# Shaping a minibinder against a Prevotella Arm DNA-binding domain

The target is an Arm DNA-binding domain-containing protein from Prevotella, and the sequence used may represent just one domain of it.

Target sequence: MEKEKMKVLLYLKKSDLDKSGKAPIMGRITIGRSIAQFSCKLSCNPDLWNPRESRMDGKSREAVEINGRLENLLLSIQSAYQSLIAKGCLFDATEVKEQFQGSVQARCM

The binder is a helical miniprotein of 82 residues.

Starting design: SKREATRSILRKTEAVLRSAKNGGNVDYTHDAIHDILMEMSKNGLTEIVPELFDIVDKYVGNREVQIIVLEMMKDYLERELQ

The predicted pose of the binder on its target:
């Protein structure tokens, strides 16, 4: 039986600009019909966001820092997913979110 | 109740659809679609949600795709109320 593959998308909430014109970077985890959404707690100038690559364009100090933090976040999400797979229990997108955020440990049984 | 939530979500969908058809801001429409789809997911109205997220996120900034997605959401919600 093929298991549901996890999809992760990072995107901007462009309608929610801060005072400097930056939009918050959000994340969405999808497993089958289960969806969990979260804030990456980072913001990016919408003109510099690459939605296809899920990163900030350019080589500025800010772009390097933001992209590095996004990469680490994606690795944390993948690690949480693999940990839940290894436990062999049923889980959904919310449990992956809670696992990488450290909200509830040993949630999956 | 789920029926009351479905009616509320339908009204929001119709408002965003009207705005999009009247030349509303595509970034606002995009984010509104995301918010409504998340609300649908949280209320057990899940059947079409992942596919519509995929469509709207593939065609970012495309008003005609946004209108099509909103019309599909409206039709689905109307069926759920019957």
């Amino acid at each position: 039986m093929e298991k549901e593959k996890m999809k992760v998308l990072l995107y901007l909430k462009k309608s929610d600009l801060d005072k400097s014109g930056k939009a918050p970077i959000m994340g969405r985890i999808t497993i089958g019909r289960s969806i969990a959404q979260f804030s990456c707690k980072l913001s990016c100038n919408p003109d510099l966001w690459n939605p296809r690559e899920s990163r900030m364009d350019g080589k500025s100090r800010e772009a390097v820092e933001i992209n590095g933090r996004l990469e680490n976040l994606l690795l944390s999400i993948q690690s949480a997913y693999q940990s839940l797979i290894a436990k062999g229990c049923l889980f959904d997108a919310t449990e992956v979110k809670e696992q990488f955020q450290g909200s509830v440990q040993a949630r999956c049984m | 109740s789920k029926r009351e939530a479905t009616r509320s979500i339908l009204r929001k969908t119709e408002a965003v659809l009207r705005s999009a058809k009247n030349g509303g801001n595509v970034d606002y429409t995009h984010d509104a679609i995301h918010d409504i789809l998340m609300e649908m997911s949280k209320n057990g109205l899940t059947e079409i949600v992942p596919e519509l997220f995929d469509i709207v996120d593939k065609y970012v900034g495309n008003r005609e795709v946004q209108i099509i997605v909103l019309e599909m959401m409206k039709d689905y919600l109307e069926r759920e109320l019957q």

The target's site combines strand residues (K7, L9, Y11, L12, R28, T30, I35, Q37) with loop residues (K13, K14, S15, D16, G32, R33, P51). It is rich in positive charge, with hydrophobic side chains in between, and the binder faces it with helices 2 and 3. All structures and binding effects here are computed, and none has been tested by experiment.

Each trial makes a change to the best design so far and is judged against that design.

## 1. D27E

What happens when this aspartate in binder helix 2 is lengthened to glutamate?

Prediction: The change is predicted to destabilize the complex, and D27 stays. The aspartate rests against the target's loop residue K14, while the variant cannot be placed with confidence. Since the charge is the same, reach or geometry probably matters.

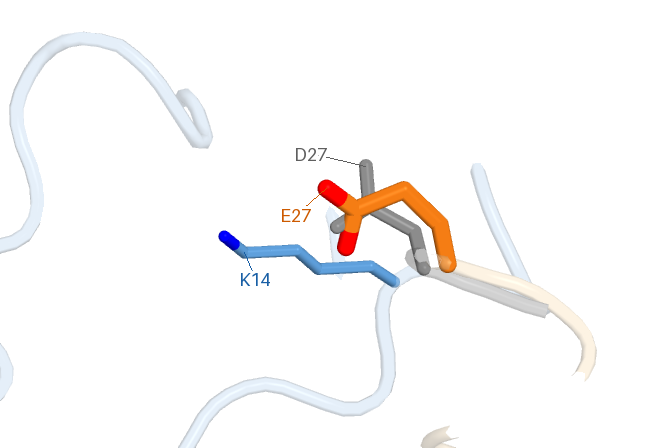
D27E beside target K14, with the old side chain in gray, the new one in orange and the target's residues in blue. Dashes in these pictures mark polar contacts in a single prediction; the discussion ignores those that don't recur across predictions.

## 2. F53A

What does trimming this phenylalanine in helix 3 to alanine do?

Prediction: Predicted affinity falls, so F53 is retained. Its ring lies against target R28 and I35 on the strands. The variant has no reliable binding position, plausibly because a methyl group leaves that surface uncovered.

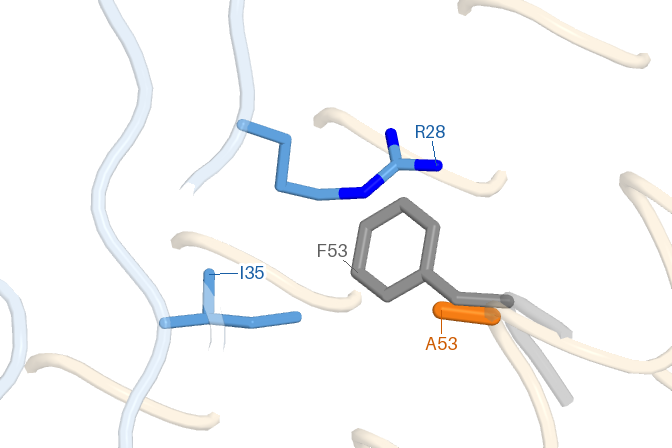
F53A with target R28 and I35.

## 3. D27S

How does a small, neutral serine fare at position 27?

Prediction: D27S comes out behind in the prediction and is dropped. The model again settles on no dependable arrangement. Taken with D27E, this suggests that the spot beside target K14 suits a side chain that is both short and acidic.

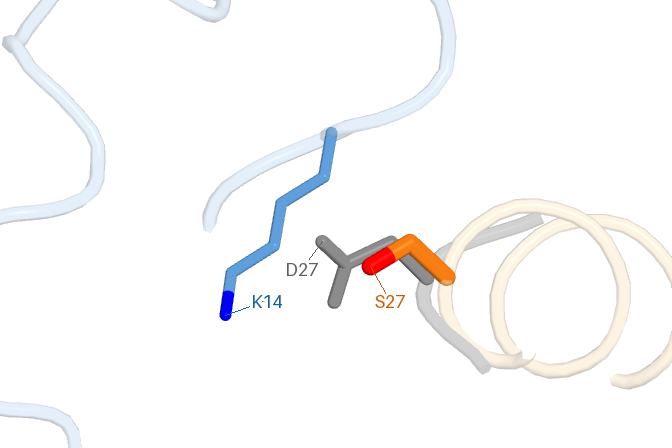
D27S next to target K14.

## 4. D31F

What follows from placing an aromatic ring at position 31 in helix 2?

Prediction: Predicted affinity decreases sharply, and D31 remains. The aspartate nestles against target K13 and S15, hydrogen bonding to the backbone of K14 and S15 and to the S15 side chain. Phenylalanine cannot make such bonds, which may be why the variant's placement is uncertain.

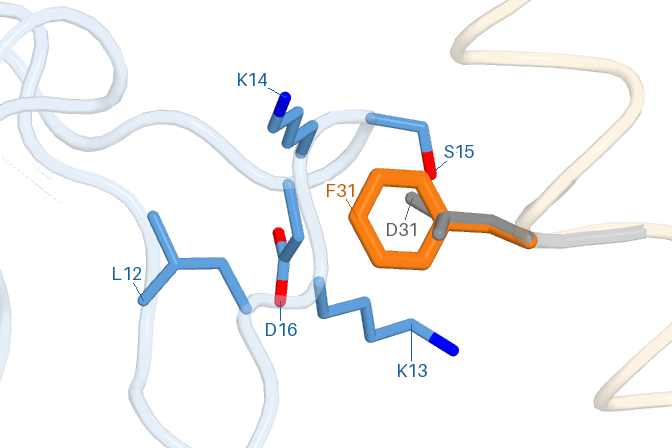
D31F laid onto the earlier design's pose, with target L12 through D16.

## 5. F53I

How does branched isoleucine compare with phenylalanine at position 53?

Prediction: The variant comes out behind in the prediction and is set aside. Like the alanine version, it yields no trustworthy model of the complex. Hydrophobicity alone seems insufficient: covering target R28 and I35 may take a broad, flat ring.

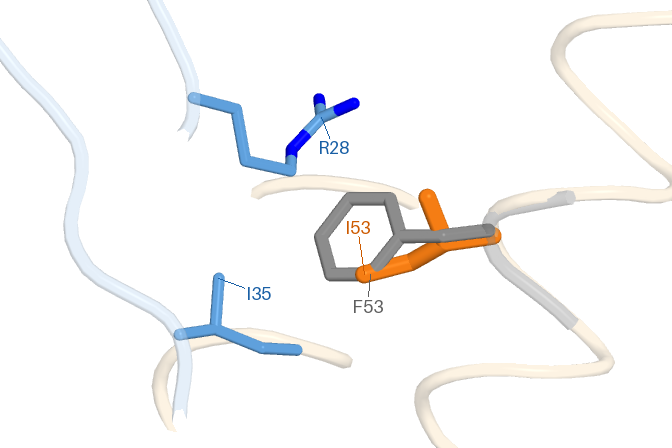
F53I with target R28 and I35.

## 6. D35K

What is the effect of reversing the charge at position 35 in helix 2?

Prediction: Predicted affinity drops, so the aspartate is kept. Binder D35 forms a salt bridge with target K13, and with lysine the binding position is unresolved. A likely cause is that attraction gives way to repulsion.

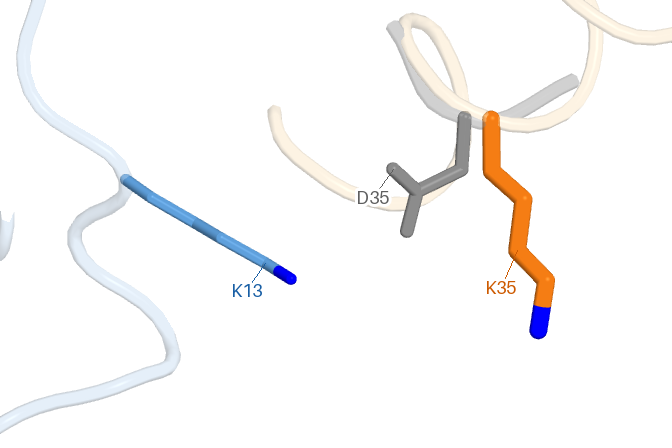
D35K near target K13.

## 7. H34N

What happens when this histidine in helix 2 becomes asparagine?

Prediction: Predicted affinity rises substantially, and H34N becomes the best design so far. The histidine leaned on target Y11, whereas asparagine hydrogen bonds to target R28 and Q37. Its compact amide can both donate and accept hydrogen bonds, which appears to suit these polar strand residues.

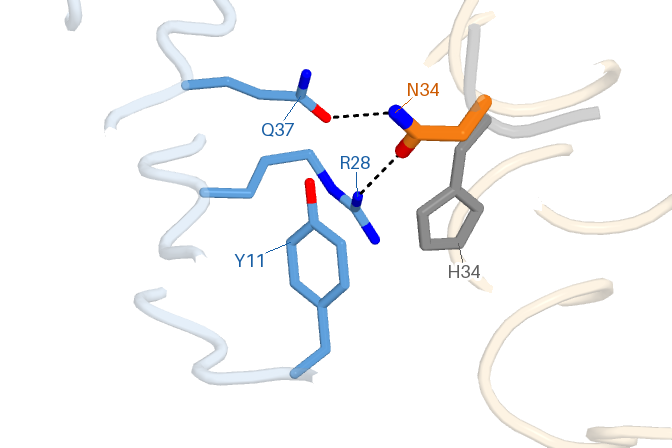
H34N among target Y11, R28 and Q37.

## 8. D57P

How does the design respond to proline at position 57 in helix 3?

Prediction: D57P is predicted to destabilize the complex severely and is discarded. The aspartate touches target L9 and forms a salt bridge with R28, while the variant has no convincing binding position. Proline removes the charge and may also distort the helix, and this trial cannot separate those effects.

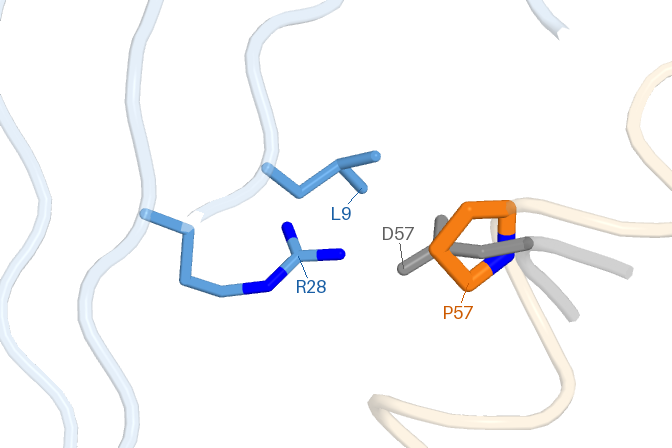
D57P laid onto the earlier design's pose, with target L9 and R28.

## 9. E47M

What does exchanging this glutamate in helix 3 for methionine do?

Prediction: Predicted affinity increases, and E47M is carried forward alongside H34N. The glutamate lay against target R33, whereas M47 hydrogen bonds to it through its own backbone. Binder E51 gains a salt bridge with R33, binder D27 gains one with target K14, and binder T46 loses its packing on R33. The benefit may come from these adjustments more than from any direct grip by the methionine side chain.

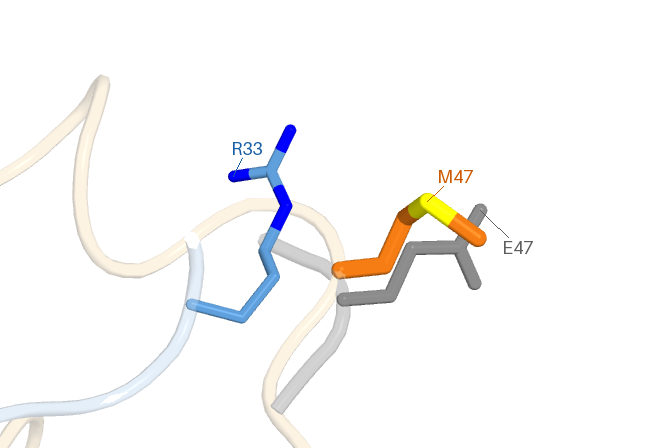
E47M beside target R33.

## 10. H30Q

How does glutamine compare with histidine at position 30 in helix 2?

Prediction: H30Q comes out ahead in the prediction, making H30Q/H34N/E47M the best design so far. Neither residue touches the target consistently, and the salt bridge between binder D27 and target K14 disappears. The contacts do not explain the gain.

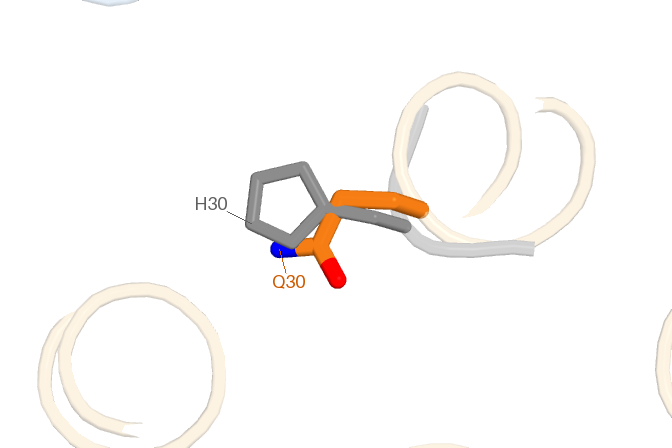
H30Q, with no target residue close enough to be drawn.

## 11. D31W

What happens with tryptophan at position 31?

Prediction: Predicted affinity falls steeply, and the change is rejected. Tryptophan lies against target Y11 and K13 but gives up the aspartate's hydrogen bonds to K14 and S15. Binder D35 loses its salt bridge with K13, and binder T46 replaces P50 against target R33. The new packing seems a poor trade for polar bonds to the loop.

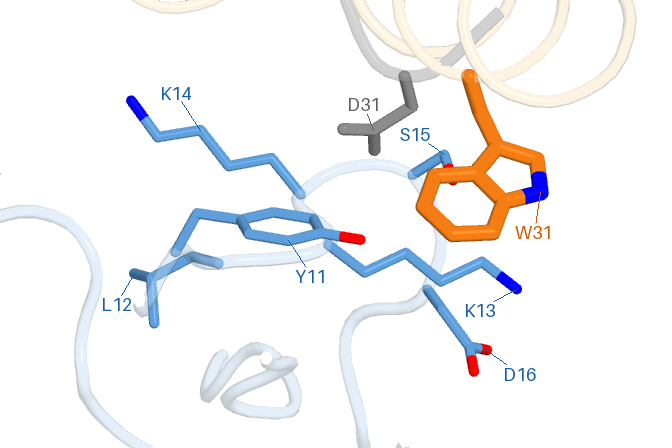
D31W with target Y11 through D16.

## 12. D31N

How does asparagine, the neutral counterpart of aspartate, fare at position 31?

Prediction: D31N comes out far behind in the prediction, so D31 stays. Asparagine preserves the packing on target K13 and S15 and the hydrogen bonds to the loop backbone, but loses the bond to the S15 side chain. The salt bridge from binder D35 to K13 also goes, while binder N34 comes to rest on target Y11. Together, the substitutions at position 31 suggest that this lysine-rich loop needs the charged carboxylate itself.

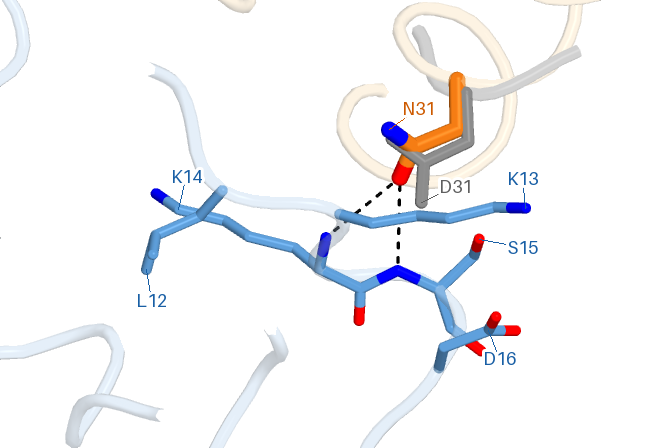
D31N with target L12 through D16.

## 13. D54W

What follows from replacing this aspartate in helix 3 with tryptophan?

Prediction: The change is predicted to destabilize the complex and is not adopted. D54 pairs with target K7 in a salt bridge, whereas tryptophan finds no lasting partner. The bridge from binder E51 to target R33 is lost too. The ring apparently offers nothing to offset the missing charge pairs.

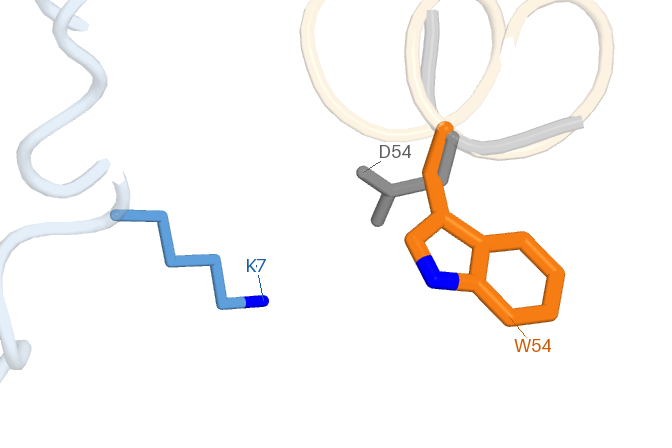
D54W near target K7.

## 14. Y28H

What does swapping this tyrosine in helix 2 for histidine do?

Prediction: Predicted affinity is essentially unchanged, and Y28 is left in place. By now the tyrosine only grazes target S15. Histidine sits more fully against it, but binder D31 loses its hydrogen bond to the backbone of target K14, so the effects may cancel.

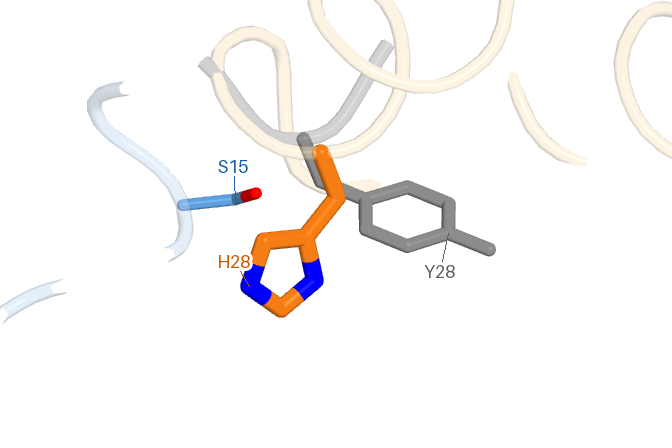
Y28H beside target S15.

## 15. P50A

How does alanine compare with proline at position 50 in helix 3?

Prediction: The two come out about level in the prediction, and P50 stays. Proline rests on target R33, while alanine just brushes T30, G32 and I35. Binder M47 and E51 also lose their hydrogen bond and salt bridge to R33. That this has no clear cost suggests the R33 contacts are dispensable.

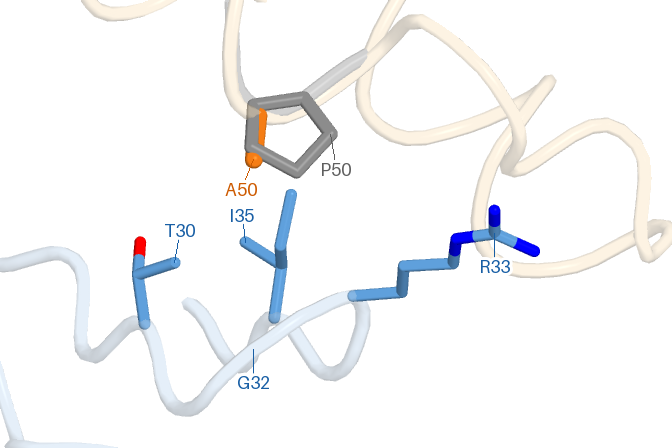
P50A with target T30, G32, R33 and I35.

## 16. M38V

What happens when this methionine in helix 2 is shortened to valine?

Prediction: Predicted affinity decreases, so M38 is retained. Methionine spans target I35 and Q37, but valine reaches only Q37. Binder S41 comes into contact with I35, though a small polar residue is probably a weak substitute for a long hydrophobic one.

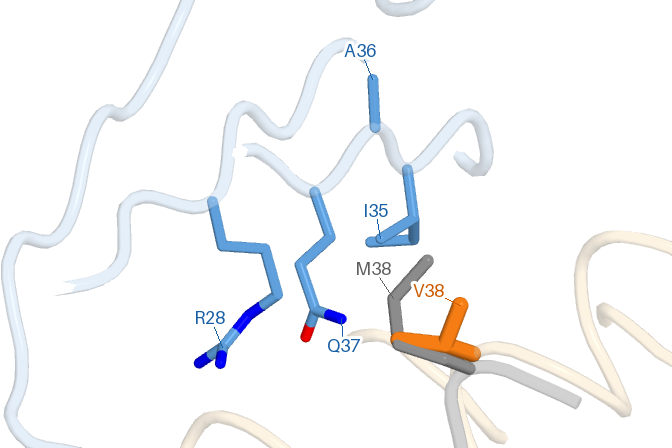
M38V with target R28, I35, A36 and Q37.

## 17. T46Q

What is the effect of glutamine at position 46 in helix 3?

Prediction: Predicted affinity falls markedly, and T46 is kept. The threonine makes only glancing contact with target R33. In the variant the binder docks differently, with Q46 against target K14. The loss probably reflects this rearrangement, although the contacts do not show what prompts it.

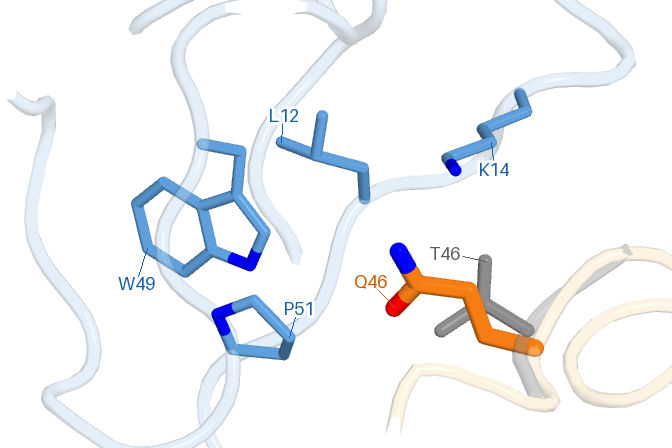
T46Q with the old binder laid onto the new pose, showing target L12, K14, W49 and P51.

## 18. T46E

How does negatively charged glutamate fare at position 46?

Prediction: T46E is predicted to destabilize the complex strongly and is not taken forward. The binder again sits differently, and E46, in place of threonine's light touch on target R33, packs against target K14 and forms a salt bridge with it. Both longer side chains shift the binder, so charge alone is unlikely to be the cause.

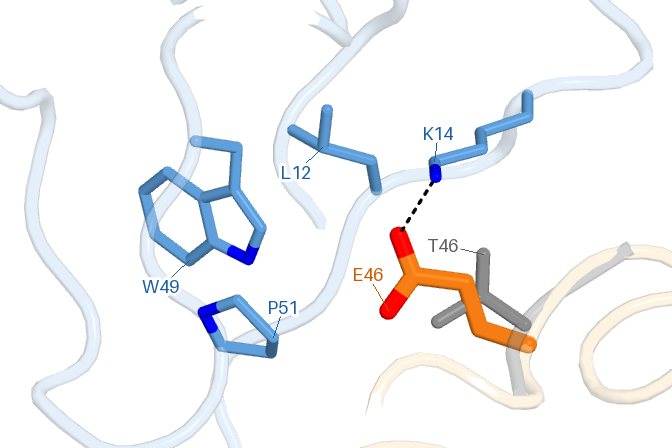
T46E with the old binder laid onto the new pose, showing target L12, K14, W49 and P51.

## The resulting design

The best design overall is H30Q/H34N/E47M. It comes out far ahead of the start in the prediction, and its interface is modeled with confidence.

Final design: SKREATRSILRKTEAVLRSAKNGGNVDYTQDAINDILMEMSKNGLTMIVPELFDIVDKYVGNREVQIIVLEMMKDYLERELQ

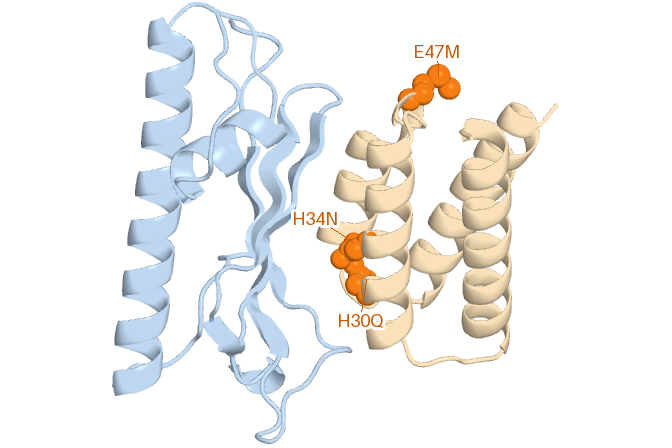
The whole final complex, with the target in pale blue, the binder in pale orange and the side chains that differ from the start as orange spheres.

## What does this target want from a binder?

The predictions favor short acidic side chains facing the target's positive charges. Binder D31 is especially sensitive, hydrogen bonding to the K14 and S15 stretch of the loop, and even asparagine cannot stand in for it. Around it, binder D27 rests on target K14, D35 pairs with K13, D54 with K7 and D57 with R28.

On the strands, the models favor hydrophobic cover for target I35, supplied by the ring of binder F53, the long chain of M38 and the untested V49. They also prefer asparagine at 34, methionine at 47 and glutamine at 30. The reasons are less secure: N34's hydrogen bonds are not among the final model's steady contacts, M47 bonds through its backbone, and Q30 has no lasting target partner. Binder positions 28 and 50 each tolerate the substitution tried.

The predictions argue against removing or reversing the aspartates' charges, lengthening D27, shrinking F53 or M38, and putting proline at 57. They also disfavor glutamine or glutamate at 46, where a new contact with the target accompanies a displaced binder and much weaker predicted binding.